Substitutions in an antibody Fv directed at a ribonuclease P protein

The starting design is an antibody Fv modelled against the protein component of ribonuclease P from Pseudomonadota. All structures and binding effects described here are computed, not measured, and residues are numbered sequentially along each chain.

Target: MISSDSSHQQRLRPSQRMHSARDFSACMQNGRRLNGALFRICVRFSSDPETPETPLARIGFAISRKVDKRAVVRNRLKRIAREMFRQHSDLLAGDYVVMAKTEAASADGQALRADLQRLLQRLSR

Starting design: VH: EVQLVQSGAEVKEPGSSVKVSCKASGGIFNKFSYSWVRQAPGQGLEWMGVIIPEDGATNYAQKFQGRVTITADESTTTVYMELSSLRSDDTALYYCARRPTDFGLDPDDDKYGGPWGQGTLVTVSS VL: AIRMTQSPSSLSASVGDRVTITCRASQSIAFFLNWYQQKPGKAPKVLIYGADTLESGVPSRFSGSGSGTDFTLTISRLQPEDFATYYCQQDINKPSSFGGGTKVEIK

Computed backbone of the complex, before any changes:
């Protein structure tokens, strides 16, 4: 009997992740910017009337060493953000680049999740 | 309370440049983005570009790419728009506006009726 | 660039009339459409944002609808102060763009 709770829960598929530097740059340059208390999200929504395929929300991270030099801190921030994105399956299709403010490095998990929740609620319908 | 006050009208020669200022008061300057929109006499609104003062990021409409430069000075809470190589069809009323919906988590940052400046008439004489 | 086509370009109406203005985007803008009102000699003011959300202080006779590419502004009972020019604006990404405007004139 395969465990129902093993490694498949709450993970992002490769198609839900941004991979291209060009796509990161386009999002940062041409997207909308939303500031929270702890995070910033740049989002470039998909709008293409000539493409039959429905794009989905993709997540990328630009969490600077200026936020914290320690990789374990930056990876914690990325992990929390991925978790919150998984919980919002109704996000509008587009590219979402998550950045963090320096205050995020020392914020507790509840504060981090609350900040992302407020931001993501404005990006879904 | 929140106001955008623009510099006065200007009359310019073809080929010259104009720089219009837009002073913001009220609110935290870096929590917003600022757009420039122009309107030629008897014509509609034309979006020119936007600046995000927090990091100085800009985006311009393709029509103005290479001729327009938008800048911000946080110390004076002032946004500037410079248009170069002026020609007679650049005669217009130039507005700055705080861009609705682009920034913030705070409910006050999501008020979509951000103020517009009073407009600056730029006349390019032929 | 996303082109916004607004129609009609002008209309004549009487006080009390129901007025409908349409806006079409050249590609999907989801719900990121704003409606502005402009009176002569004044800066534009936001009436509706997010396609259907009424700005604070705007009378309830104004309403917006639509998503994707087709959007409508409706004035249910035209008042004397509503004679103005109306613009739609897409705001999904950068750059933004406006529709050509609809002038609402007294009949």
């Amino acid at each position: 009997m395969i465990s129902s709770d093993s490694s498949h829960q709450q993970r992002l598929r490769p198609s839900q992740r941004m991979h291209s530097a060009r796509d990161f740059s386009a999002c940062m340059q041409n997207g909308r910017r939303l500031n929270g208390a702890l995070f910033r999200i740049c989002v470039r929504f998909s709008s293409d009337p000539e493409t039959p395929e429905t794009p989905l929300a993709r997540i990328g991270f630009a969490i600077s060493r200026k936020v914290d030099k320690r990789a374990v801190v930056r990876n914690r921030l990325k992990r929390i953000a991925r978790e919150m994105f998984r919980q919002h399956s109704d996000l509008l299709a587009g590219d979402y680049v998550v950045m963090a403010k320096t205050e995020a490095a020392s914020a507790d998990g509840q504060a981090l999740r609350a900040d992302l929740q407020r931001l993501l609620q404005r990006l879904s319908r | 309370e929140v106001q955008l006050v623009q510099s006065g009208a200007e009359v310019k020669e073809p080929g010259s440049s104009v720089k219009v200022s837009c002073k913001a008061s009220g609110g935290i300057f870096n929590k917003f983005s600022y757009s420039w929109v122009r309107q030629a006499p008897g014509q509609g609104l034309e979006w020119m570009g936007v600046i995000i003062p927090e990091d100085g990021a800009t985006n311009y409409a393709q029509k103005f790419q290479g001729r327009v430069t938008i800048t911000a000075d946080e110390s004076t809470t002032t946004v500037y728009m410079e248009l170069s190589s002026l020609r007679s069809d650049d005669t217009a009323l130039y507005y700055c506006a705080r861009r609705p919906t682009d920034f913030g988590l705070d409910p006050d940052d999501d008020k979509y009726g951000g103020p517009w400046g009073q407009g600056t008439l730029v006349t390019v004489s032929s | 660039a996303i082109r916004m086509t607004q129609s009609p370009s002008s209309l004549s109406a009487s006080v009390g009339d129901r007025v409908t203005i349409t806006c079409r985007a050249s590609q999907s803008i989801a719900f990121f459409l704003n409606w502005y009102q402009q009176k002569p000699g004044k800066a534009p003011k936001v009436l509706i944002y997010g396609a259907d959300t009424l700005e604070s202080g705007v009378p309830s006779r104004f309403s917006g609808s639509g998503s994707g590419t087709d959007f409508t502004l409706t004035i249910s009972r035209l008042q004397p102060e509503d004679f103005a020019t109306y613009y739609c604006q897409q705001d999904i990404n950068k750059p933004s763009s406006f529709g050509g405007g609809t002038k609402v004139e007294i009949k």

The Fv sits across an arginine-rich face. Heavy Glu54, Asp55, Asp102 and Asp110 form salt bridges with target Arg40, Arg33, Arg32 and Arg122, respectively, while light Asp91 pairs with Arg32 and light Asp52 with Arg125. Light Phe31 and Phe32 cover a nonpolar patch at target Phe45 and Leu92. Each variant is compared with the template, the best design so far. Binder residues are labelled heavy or light; other residues belong to the target.

The first variant combines light F31D and N93L. Light Phe31 rests against Leu92 and Arg125, and light Asn93 touches Arg44 and hydrogen-bonds to the Phe45 backbone. Modeling suggests that the binder loses much of its affinity. No reliable pose emerges, but aspartate probably suits the nonpolar contact poorly, and a leucine side chain cannot hydrogen-bond.

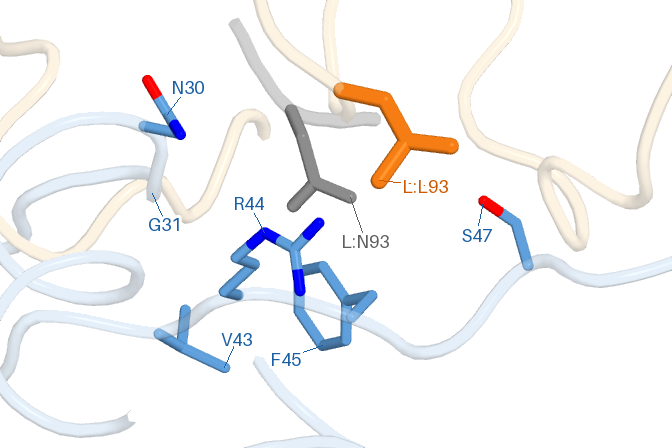
Light N93L on the template's pose near Arg44 and Phe45, with the old side chain gray, the new one orange and target residues blue. The close-ups each come from a single predicted structure, whose polar contacts are dashed; the description keeps to bonds found in a majority of the models.

Next, heavy E54I accompanies light F31Y and F32P. Heavy Glu54 pairs with Arg40, and the two phenylalanines span Arg32, Phe45, Leu92 and Arg125. These substitutions are predicted to make a far poorer binder. Its placement is uncertain; losing both a salt bridge and an aromatic ring may be responsible.

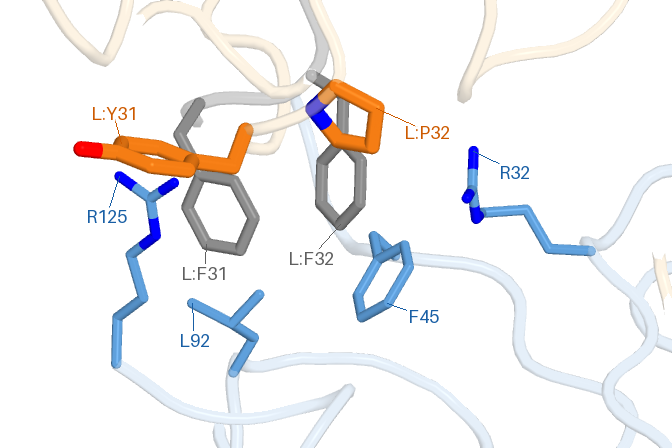
Light F31Y and F32P on the template's pose, with Arg32, Phe45, Leu92 and Arg125.

Another variant carries heavy A57D and L105I with light D91K. Heavy Ala57 grazes Arg33, heavy Leu105 contacts Gly36, Arg118 and Leu119 and bonds backbone to backbone with Asn35, and light Asp91 holds Arg32. The computed association is disfavored relative to the template. The pose is unresolved, though a lysine facing Arg32 would be expected to replace attraction with repulsion.

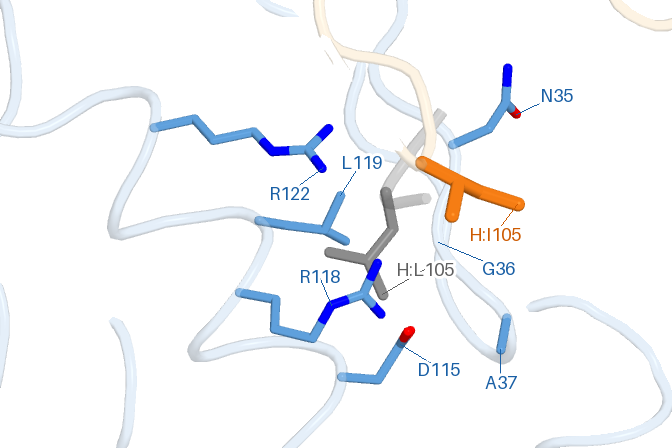
Heavy L105I near Asn35, Arg118 and Leu119.

Heavy G104Y and light F32D replace a glycine that brushes Asn35 and a ring lying against Arg32, Phe45 and Leu92. The predicted effect on binding is strongly negative. Without a dependable structure, plausible causes include crowding by the tyrosine and loss of the ring's nonpolar contacts.

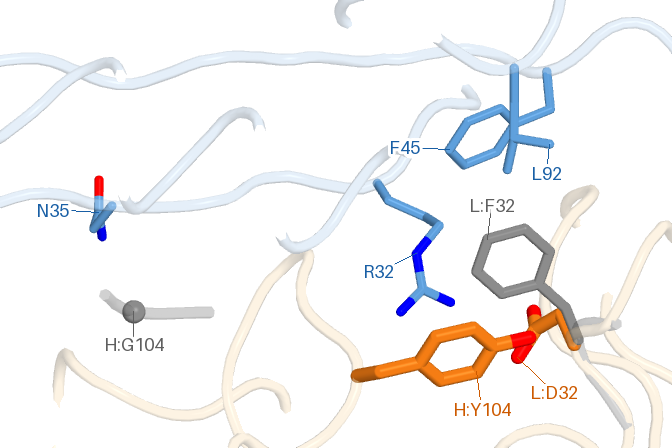
Light F32D and heavy G104Y on the template's pose, with Arg32, Asn35, Phe45 and Leu92.

Light F32V alters the same ring, alongside heavy R99Q and D110P. Heavy Arg99 lies near the like-charged Arg32, and heavy Asp110 pairs with Arg122. This variant is modelled as a much worse binder, with no settled pose. Any relief of repulsion seems outweighed by the lost salt bridge, the smaller side chain or proline's backbone constraint.

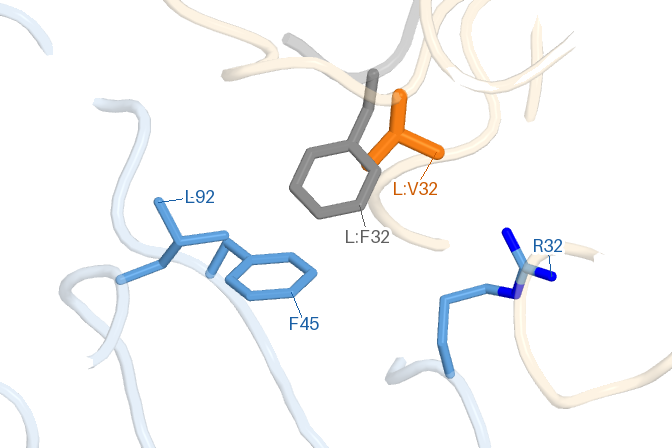
Light F32V beside Arg32, Phe45 and Leu92.

Heavy L105Q is combined with light S28L and K94Q. Heavy Leu105 lies against Arg118 and Leu119, the light Ser28 backbone bonds to Ser47, and light Lys94 hydrogen-bonds to the backbone of Asn30 and Gly31. The complex is predicted to be less stable. Its geometry is unclear, although glutamine may replace leucine's nonpolar contacts poorly.

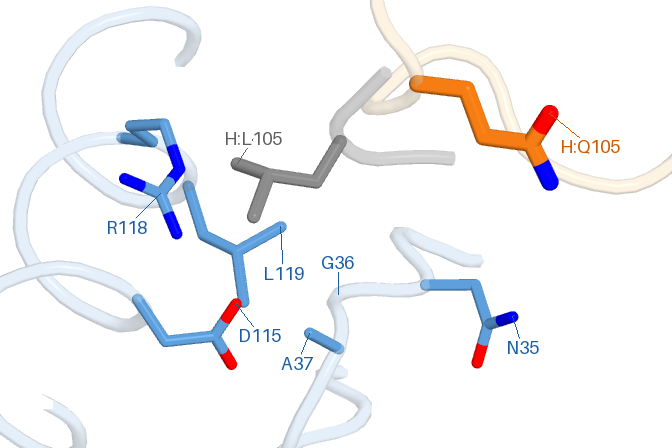
Heavy L105Q near Asn35, Arg118 and Leu119.

Heavy E54H, light Q27A and light K94S change the partner of Arg40, a glutamine contacting Ser47 and Pro49, and the lysine beside Asn30. Modeling indicates a loss of affinity. No trustworthy pose is available, but the variant gives up a negative charge and shortens side chains that reached the target.

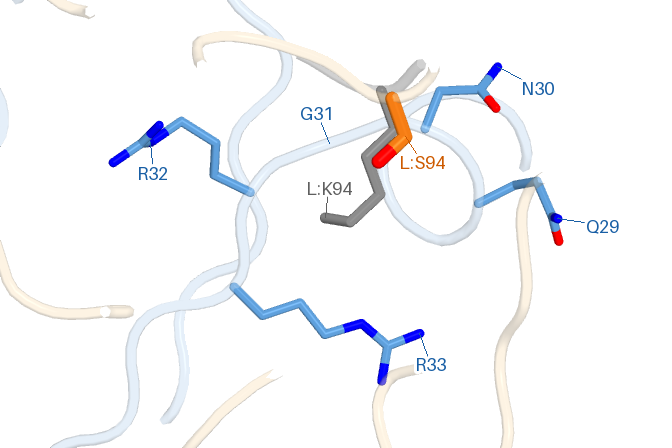
Light K94S on the template's pose, beside Asn30, Gly31 and Arg32.

Heavy T58S and Y112K replace a threonine whose backbone bonds to Gln29 and a tyrosine with no lasting target contact. The pair is predicted to make a poorer binder. The pose is uncertain, and the template's contacts do not explain the result.

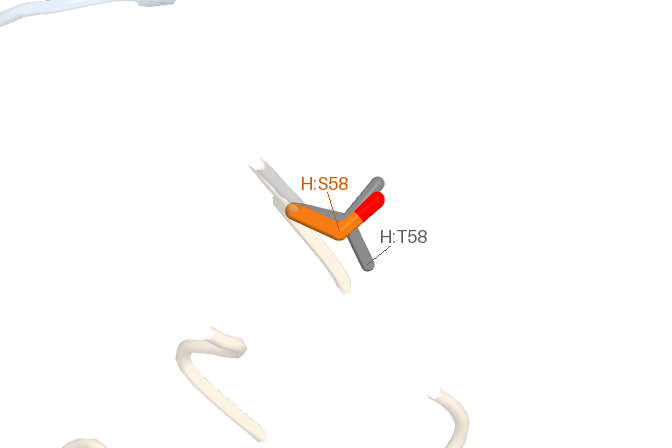
Heavy T58S on the template's pose, with no target residue close enough to draw.

Light Q27E and K94Y revisit the glutamine at Ser47 and Pro49 and the lysine at Asn30 and Gly31. The computed association is favored, and this variant becomes the template. Light Glu27 keeps a hydrogen bond to Ser47, while light Tyr94 bonds to Asn30 through its backbone and lies along Asn30, Gly31 and Arg32. Heavy Thr58 and Asn59 lose hydrogen bonds to Gln29 and Asn30, respectively. The added ring surface and reduced positive charge plausibly suit this basic face, though the substitutions are not tested singly.

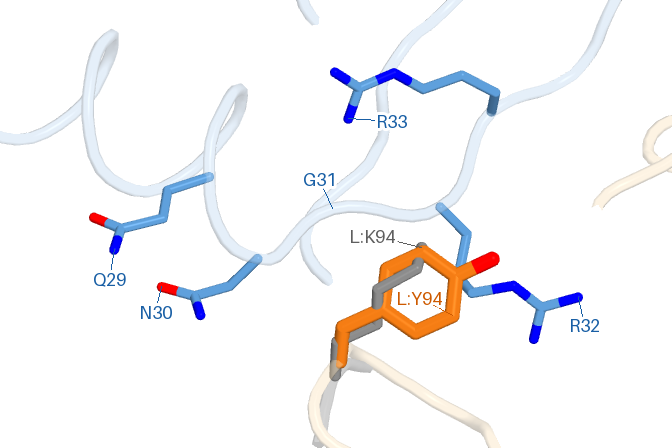
Light K94Y beside Asn30, Gly31 and Arg32.

Heavy F103Y and L105I are then joined by the reversion light E27Q. In the new template, heavy Phe103 contacts Arg32 and Leu123, heavy Leu105 touches Arg122, and light Glu27 bonds to Ser47. The predicted effect is roughly neutral, so the template stands. Heavy Tyr103 meets Arg32 and Leu34 and bonds to Arg122 through its backbone, heavy Ile105 loses steady contact, and light Gln27 reaches Ser47 and Pro49. Gains and losses appear to balance.

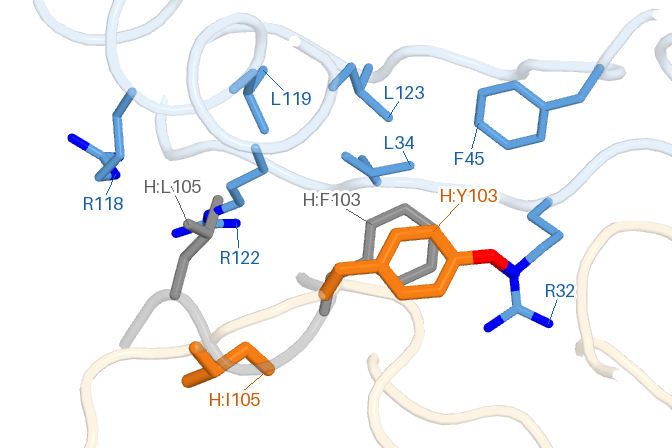
Heavy F103Y and L105I near Arg32, Leu34, Arg122 and Leu123.

Heavy E54Y and L105D come with light F31E. Heavy Glu54 now engages Asn35, Arg40 and Lys101, heavy Leu105 touches Arg122, and light Phe31 covers Leu92 and Arg125. The variant is modelled as a far worse binder and cannot be placed reliably. Added acids evidently need not help on a basic target, perhaps because they displace useful nonpolar groups here while existing salt bridges are sacrificed.

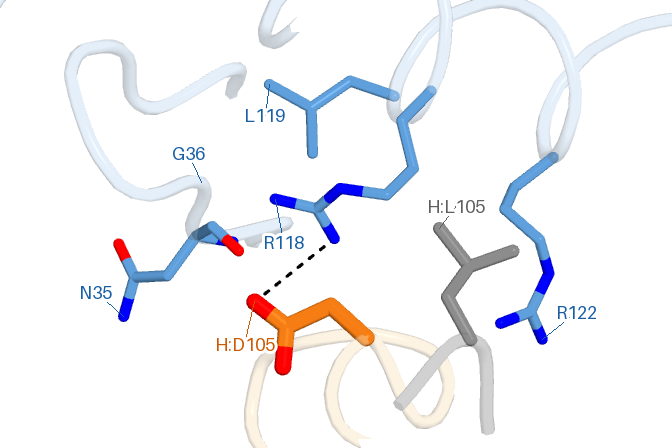
Heavy L105D near Arg118, Leu119 and Arg122.

Heavy F103Y and L105I are also tested by themselves, altering the contacts with Arg32, Leu123 and Arg122. The complex is predicted to be about equally stable, and the template is kept. Heavy Tyr103 rests against Arg32 and hydrogen-bonds to it, while heavy Ile105 only skims Arg122. The similar result with either glutamate or glutamine at light position 27 suggests that charge there matters little.

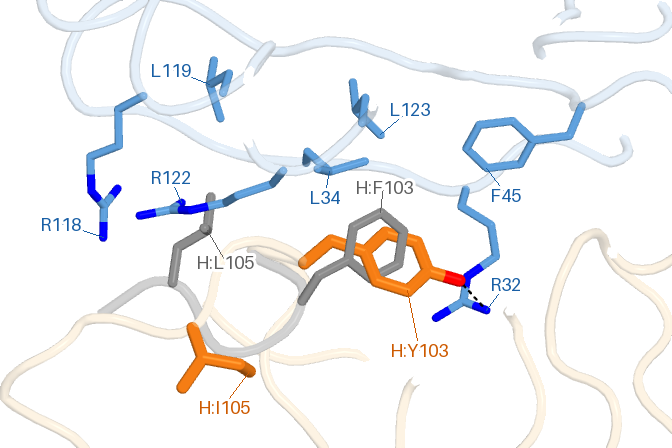
Heavy F103Y and L105I with Arg32, Leu34, Arg122 and Leu123.

Heavy D102T is next combined with heavy F103Y and L105I. In the template, heavy Asp102 no longer holds any steady contact, while its two neighbors touch Arg32, Leu123 and Arg122. Modeling suggests a large gain in affinity, and all three substitutions enter the template. Heavy Thr102 nestles against Leu34, Arg122 and Leu123, heavy Tyr103 moves to Leu92, and heavy Ile105 remains disengaged. Heavy Glu54 loses Arg40, and heavy Ala57 settles against Arg33. Since the other two substitutions were neutral together, D102T makes the difference in this background. A small, uncharged side chain probably fits between the leucines where a carboxylate would be costly to bury.

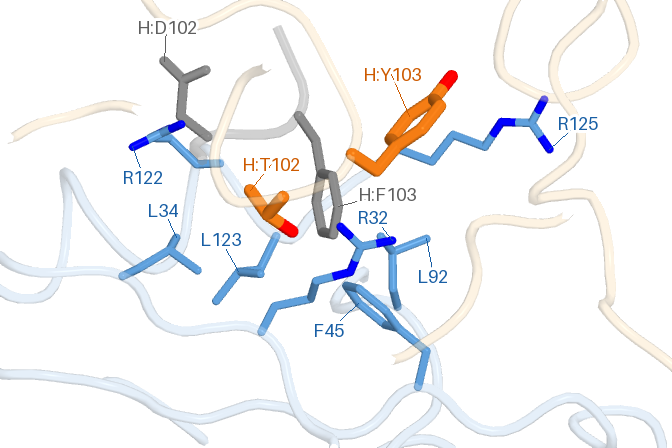
Heavy D102T and F103Y, with the old binder laid onto the new pose, near Leu34, Leu92, Arg122 and Leu123.

Heavy G114H and light F31M change a glycine without steady target contact and the ring against Leu92 and Arg125. They are predicted to make a much poorer binder. Neither new side chain holds the target, and heavy Arg99 approaches the like-charged Arg32, although heavy Ile105 gains contact with Phe45. Loss of the ring is a likely cause, and histidine may also disturb the heavy loop.

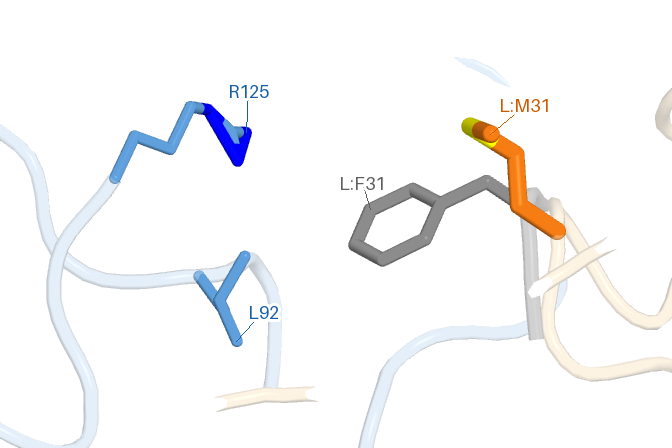
Light F31M beside Leu92 and Arg125.

Light F31M is also paired with heavy T101L, replacing the same ring and a threonine that lightly contacts Arg32, Arg33 and Leu34. The computed association is disfavored. Heavy Leu101 lies against Arg33, and light Met31 reaches Leu92 but not Arg125. Methionine may lack the flat surface that suits an arginine, though its effect is not isolated.

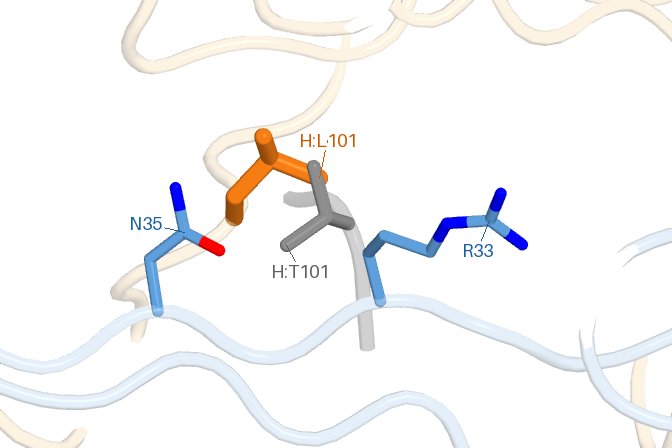
Heavy T101L, with the old binder laid onto the new pose, beside Arg33 and Asn35.

The best design carries heavy D102T, F103Y and L105I with light Q27E and K94Y. It has a confidently modelled interface and is predicted to bind far better than the start.

Final design: VH: EVQLVQSGAEVKEPGSSVKVSCKASGGIFNKFSYSWVRQAPGQGLEWMGVIIPEDGATNYAQKFQGRVTITADESTTTVYMELSSLRSDDTALYYCARRPTTYGIDPDDDKYGGPWGQGTLVTVSS VL: AIRMTQSPSSLSASVGDRVTITCRASESIAFFLNWYQQKPGKAPKVLIYGADTLESGVPSRFSGSGSGTDFTLTISRLQPEDFATYYCQQDINYPSSFGGGTKVEIK

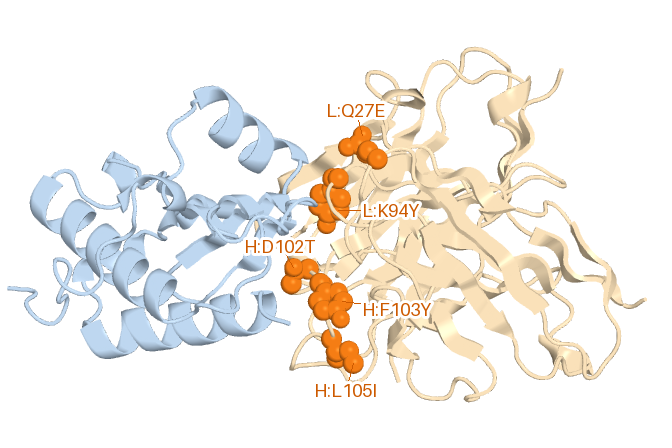
The final complex, with the target pale blue, the binder pale orange and the side chains that differ from the start as orange spheres.

The predictions favor acids placed directly against the target's basic residues: heavy Glu54 at Lys101, heavy Asp55 at Arg33 and Arg40, heavy Asp106 at Arg122, light Asp52 at Arg125 and light Asp91 at Arg32. Between these, they favor uncharged surface, with threonine at heavy 102 against Leu34 and Leu123, tyrosine at light 94 along Asn30 to Arg32, and phenylalanines at light 31 and 32 over Leu92, Arg125 and Phe45. Light Ser28 and Asn93 supply hydrogen bonds to Ser47 and Phe45. Light 27 and heavy 103 and 105 appear to tolerate conservative changes. Although the evidence comes mostly from combined substitutions, the models argue against removing the light-chain rings, putting acids on the nonpolar patches or placing a positive charge opposite Arg32.